# A Helical Minibinder Against a Flavobacteriaceae Receptor L-Domain

A tryptophan lies near the middle of the binding site on this receptor L-domain-containing protein from Flavobacteriaceae. Around it, a row of strands presents a mixture of hydrophobic, polar and charged side chains. The binder, a 70-residue minibinder, laid its long first helix across this surface and added contacts from its second.

Target sequence, possibly one domain of the protein: MKIKNLCALFLCLTLFNCATDDTNSEVAENIFNGDIILNSQADVDALSKFKYTKITGYLRIQTLSNLTYIHNLSALSDLTEIGGDLILENNSGLKSMESFSKLKHIGGSLILFDNGIKNLNGFLNLKSIGANLTITHNGLQNMDGLENLNSIGGQFYINQNQIGSLEMFRNVTTTLKDYIWLEMDQLESLAGLPKIGSTTASIRIAQTKIENLEAFSNLQHIEGSLELINNDHLTSLDGFDNIKSIQEKLSIRGNDVLKDLDQIHNLNILKGDLDIFGNIGLGNIDGLSKLMSIGGYADISYNDILTNLDGLVNVKTTGGRLKVESNAILSDFCGLNTLIANGGTLLDIKLNSYNPTKQNFNDGDCSK

Starting binder sequence: MTRKRRKKLMYQAHDVDWMIGWWEWMLVIRKRHYAKDGDEDTKKKIERIKEILEGLRKEYDDLMEEIARP

All structures and outcomes here are predictions, with no measured affinities behind them. Each round made one or more swaps in the current lead, the best design up to that point, and compared the variant with it. Swaps always refer to the binder.

## Charged contacts and the ends of the helices

Round 1 tried D17R+K36Q in the first helix. Binder D17 had formed a salt bridge with target R204 while lying near target E227, and binder K36 had paired with target D35. Per the model, the combination probably lowered affinity. The variant could not be placed reliably, so its contacts were unknown. An arginine facing target R204 may have been repelled, but the effects of the swaps could not be separated.

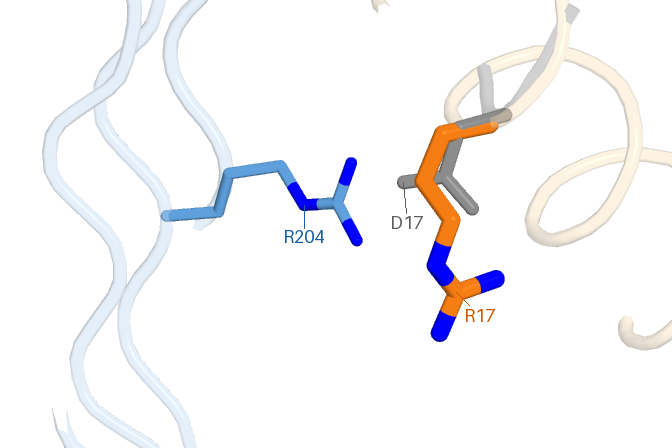
D17R beside target R204, with the variant laid onto the earlier design's pose, the old side chain in gray, the new one in orange and the target in blue. In every panel, a dashed line is a polar contact in that particular model; the text goes by what most predictions agree on, which may be fewer bonds.

Round 2 made R6H near the start of the first helix, where the arginine had rested against target Y302. The model indicated a weaker interface. No dependable binding geometry emerged, though histidine may have been too short to lie along the tyrosine ring as arginine can.

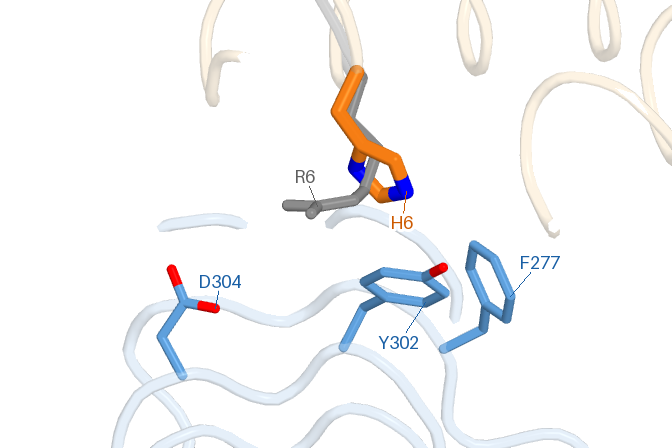
R6H with target F277, Y302 and D304.

Round 3 replaced the same arginine, and its contact with target Y302, through R6E. This swap was predicted to impair binding. The binder's placement was again uncertain. Glutamate might have been repelled by nearby target D304, but the histidine result suggested that losing arginine's reach and positive charge was costly in itself.

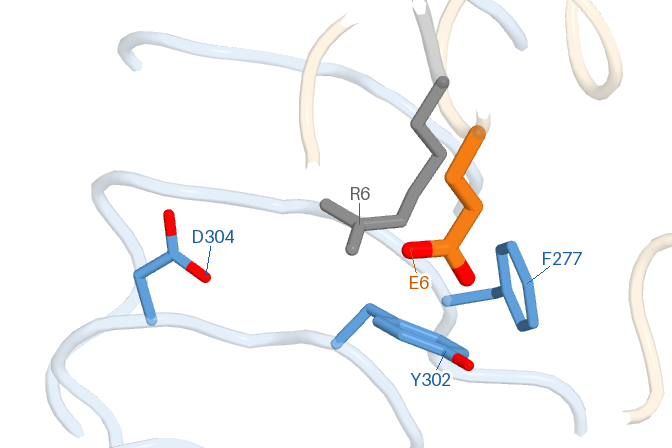
R6E with target F277, Y302 and D304.

Round 4 introduced K36Y at the far end of that helix, removing the lysine paired with target D35. Here, computed binding got worse. The model settled on no trustworthy arrangement, and one possible reason was that a bulky ring suited this polar edge poorly.

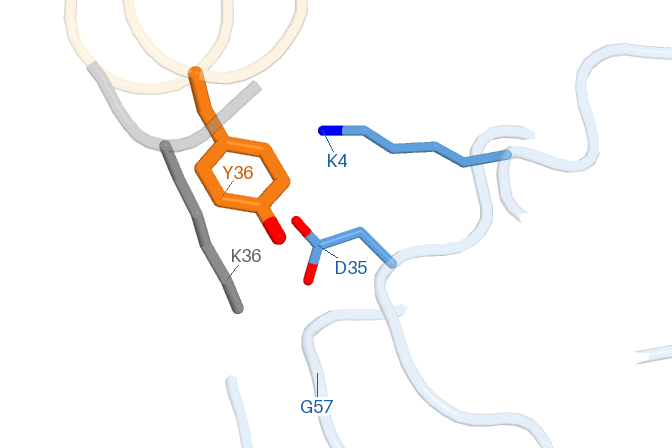
K36Y with target K4, D35 and G57.

Round 5 made A68K at the end of the second helix, where the alanine's backbone had hydrogen-bonded to target Y302. Per the model, affinity probably did not change. The lysine sat near the like-charged target K323, while binder W25 and D37 lost their packing against target I111 and K4, respectively. These changes apparently cost little, and the starting design remained the current lead.

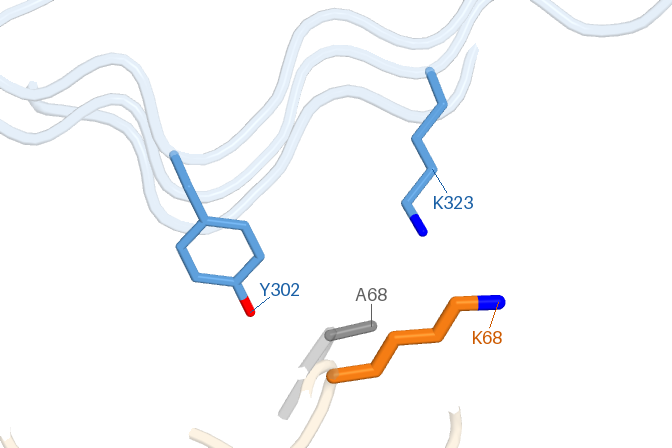
A68K with target Y302 and K323.

## The strands around target R60

Round 6 tried R30Y in the first helix. The arginine had formed a salt bridge with target E89 and a hydrogen bond with target Q62, while lying against the positively charged target R60. The model indicated a far stronger interface, and the variant became the current lead.

The tyrosine packed against target R60 and hydrogen-bonded to target E89. Binder W23, W25 and H33 gained packing against target F113, Q155 and R60, respectively, although binder I29 lost touch with target I111. The neutral ring probably relieved the repulsion between the arginines, while its hydroxyl kept a link to the glutamate.

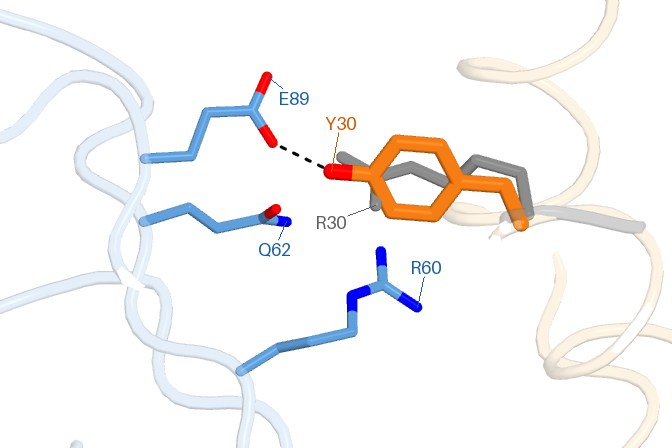
R30Y with target R60, Q62 and E89.

Round 7 combined W23K+K36N. Binder W23 had leaned on target F113, and binder K36 had still been paired with target D35. The swaps made no appreciable difference to predicted binding and were not kept. The new lysine found no lasting partner, but binder M26 now met target F113, and the asparagine hydrogen-bonded to target D35. These substitute contacts may have offset the losses.

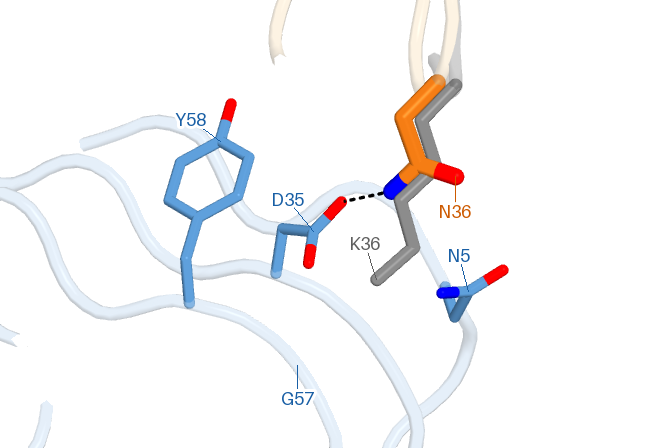
K36N with target N5, D35, G57 and Y58.

## The centre of the site and its flanks

Round 8 made H14W in the first helix. The histidine had hydrogen-bonded to target E183 and nestled against target E183, Q207 and I229. In this case, modelled binding stayed about where it was, as did the current lead. The tryptophan retained only the packing against target I229, and binder W18 gained contact with target R204. Binder R3 lost its contact with target I280, and binder K7 its bonds to target D232 and G254. The contacts did not explain why these losses were tolerated.

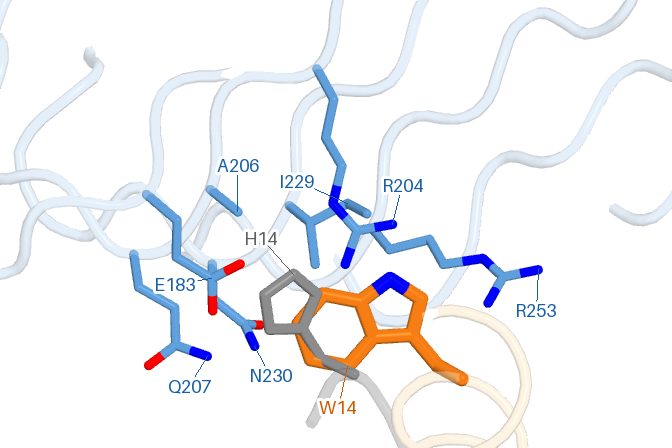
H14W with target E183, R204, A206, Q207, I229, N230 and R253.

Round 9 placed D39E in the loop between the helices. The aspartate had formed salt bridges with target K2 and K4 and also touched target I37. Per the model, the swap probably left affinity unaltered, and it was set aside. The longer glutamate kept only the contact with target I37, and binder R3 lost its salt bridge to target D304. Such peripheral ion pairs may have contributed little because water competes for them.

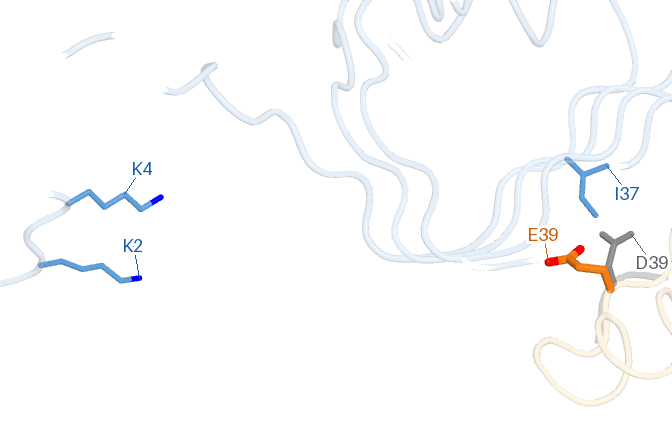
D39E with target K2, K4 and I37.

Round 10 tried A68N, replacing an alanine that by then only grazed target Y302 and E325. The model left the interface about as strong as before, so alanine stayed. The asparagine hydrogen-bonded to target K323. Since neither lysine nor asparagine had shifted the outcome, this side chain seemed to matter little.

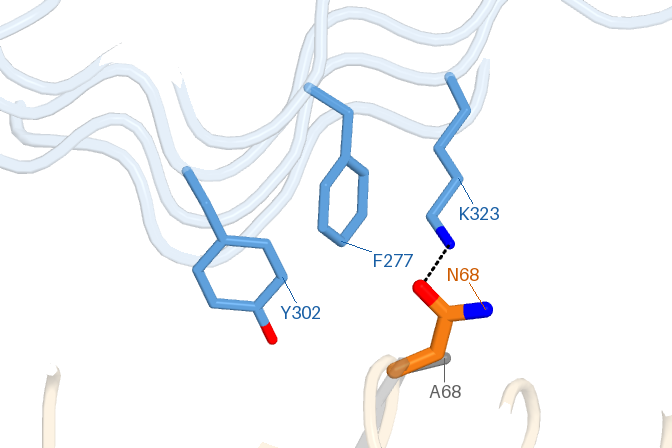
A68N with target F277, Y302 and K323.

Round 11 made W22F midway along the first helix, where the tryptophan had covered target F113 and T134. The swap was predicted to improve binding and joined R30Y in the current lead. Phenylalanine packed against target F113 and T136, and binder R6 gained a hydrogen bond to target Y302. The smaller ring may have sat more comfortably among the threonines while preserving the aromatic contact.

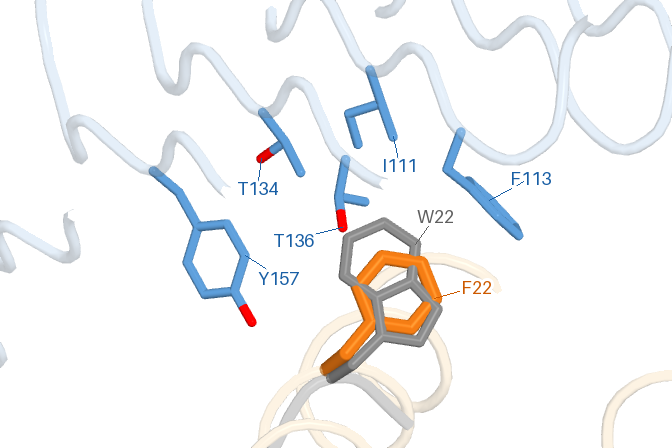
W22F with target I111, F113, T134, T136 and Y157.

Round 12 introduced Y11M. This first-helix tyrosine had lain against target loop residues Q207 and N230 and hydrogen-bonded to target D232. With methionine, computed binding held roughly steady, and the swap was not adopted. The new side chain only brushed target Q207 and N230, and binder R6 lost its hydrogen bond to target Y302. The tyrosine's contacts thus appeared dispensable.

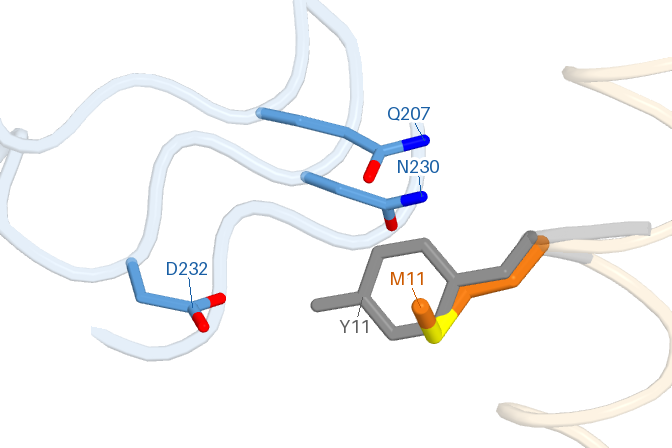
Y11M with target Q207, N230 and D232.

Round 13 tried D17A, removing the carboxylate that paired with target R204 and lay near target E227. Per the model, affinity was probably unchanged, and the current lead stood. Alanine made only glancing contact with target W181 and R204. Binder H14 gained a hydrogen bond to target R204, binder I29 returned to target I111, and the backbone of binder A68 bonded to target Y302. The aspartate's attraction to one neighbour may have been largely cancelled by repulsion from the other.

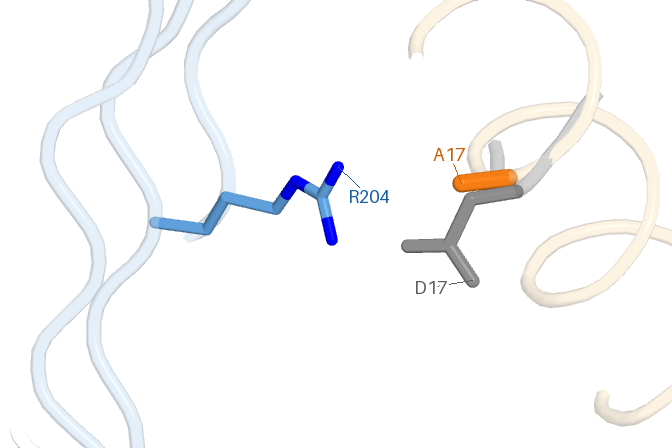
D17A with target R204.

Round 14 made H14S. The histidine had been hydrogen-bonded to target E183 and packed among target E183, A206, Q207 and I229. The model indicated a stronger interface, and H14S was carried forward.

The serine hydrogen-bonded to target R204 and Q207. Nearby, binder D15 bonded to target Q207, the backbone of binder M10 bonded to target N230, and binder D17 packed against target R204. Because the larger tryptophan had been tolerated, the gain probably owed more to this polar network than to simple relief of crowding.

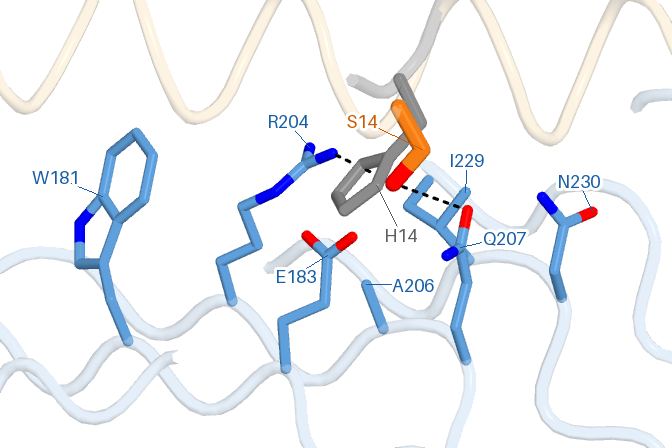
H14S with target W181, E183, R204, A206, Q207, I229 and N230.

## Along the face of the long helix

Round 15 tried Y30K, replacing the ring that lay against target R60 and hydrogen-bonded to target E89. The swap was predicted to impair binding, so tyrosine stayed. Lysine formed a salt bridge with target E89 but brought positive charge back beside target R60. Both arginine and lysine had now fared worse than tyrosine, suggesting that the salt bridge could not make up for the repulsion and the missing ring.

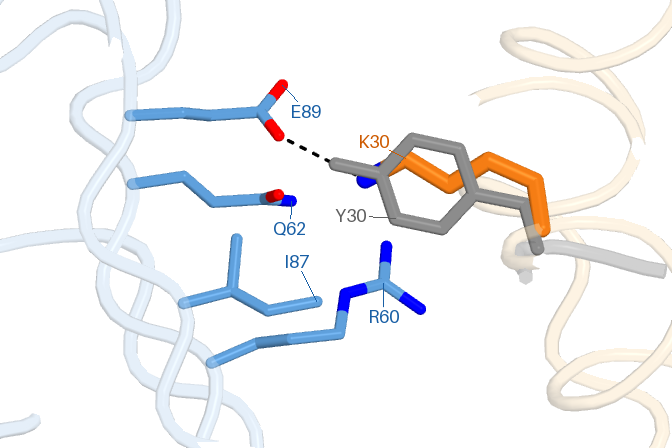
Y30K with target R60, Q62, I87 and E89.

Round 16 combined W18A+W25Q. Binder W18 had rested on target N159 and W181, and binder W25 on target N132. For this pair, modelled binding got better, and both swaps entered the current lead.

The alanine still touched target W181, and its backbone hydrogen-bonded to target Y157. The glutamine hydrogen-bonded to target N132 and T134. Binder S14, M19 and M26 gained packing against target Q207, F113 and I87, respectively. Smaller side chains may have let the helix settle more snugly, with an amide suiting the polar patch, but neither swap could be credited alone.

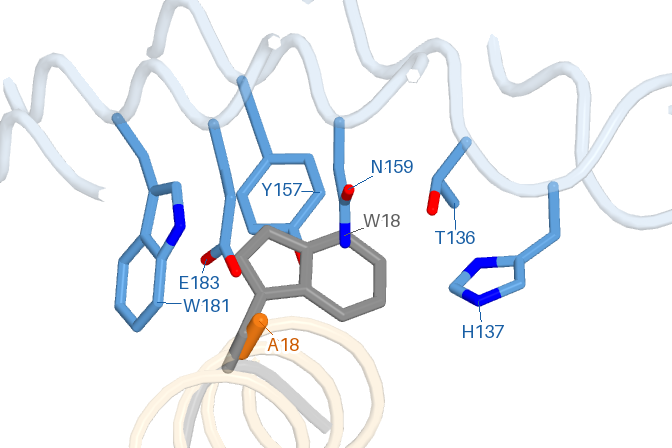
W18A with target T136, H137, Y157, N159, W181 and E183.

Round 17 made Y11Q+R32G. Binder Y11 had packed against target Q207 and N230 and bonded to target D232, while binder R32 had formed a salt bridge with target D85. Per the model, the pair probably did not alter affinity, and neither swap was kept. Glutamine retained contact with target Q207, glycine had no consistent partner, and binder K7 gained packing against target N230. As with Y11M, the lost contacts seemed to carry little weight.

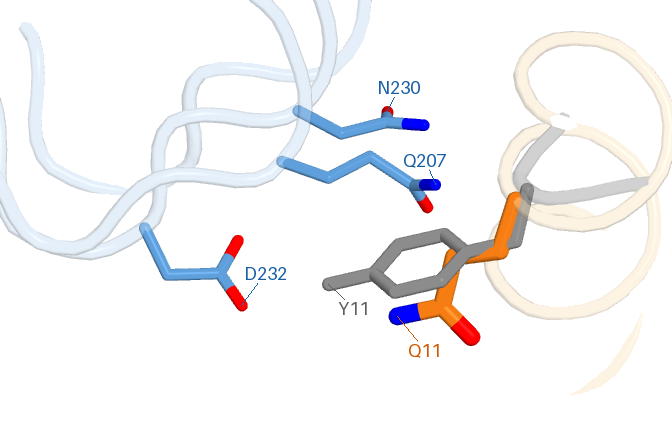
Y11Q with target Q207, N230 and D232.

## The whole interface

The best design overall was the one from round 16, carrying H14S+W18A+W22F+W25Q+R30Y. It was predicted to bind far better than the starting design, and its interface was modelled with confidence.

Final binder sequence: MTRKRRKKLMYQASDVDAMIGFWEQMLVIYKRHYAKDGDEDTKKKIERIKEILEGLRKEYDDLMEEIARP

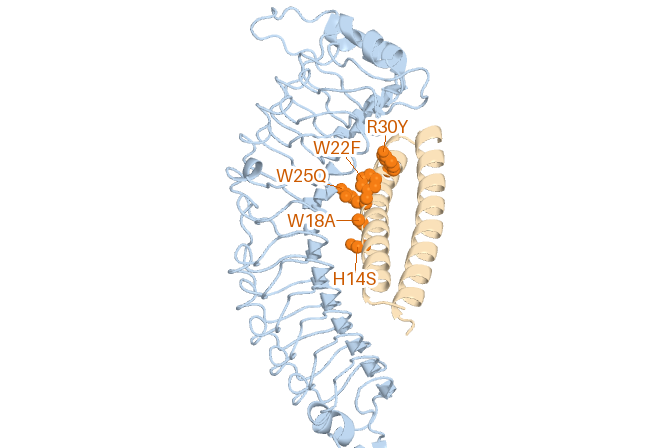
The whole final complex, with the target in pale blue, the binder in pale orange and the side chains that differ from the start as orange spheres.

The predictions favored a long helix with aromatic rings at selected positions and smaller side chains elsewhere. The largest gain came from tyrosine at binder position 30, against target R60 and E89. Binder position 22 did better with phenylalanine than tryptophan beside target F113, and position 14 did best with a serine bonded to target R204 and Q207. Alanine at binder position 18, over target W181, and glutamine at 25, beside target N132 and T134, were favored as a pair.

The predictions also favored keeping binder R6 against target Y302, while tolerating the swaps tried at binder positions 11, 23, 32, 39 and 68. They disfavored positive charge at binder position 30, histidine or glutamate at 6, tyrosine at 36, and the combination D17R+K36Q.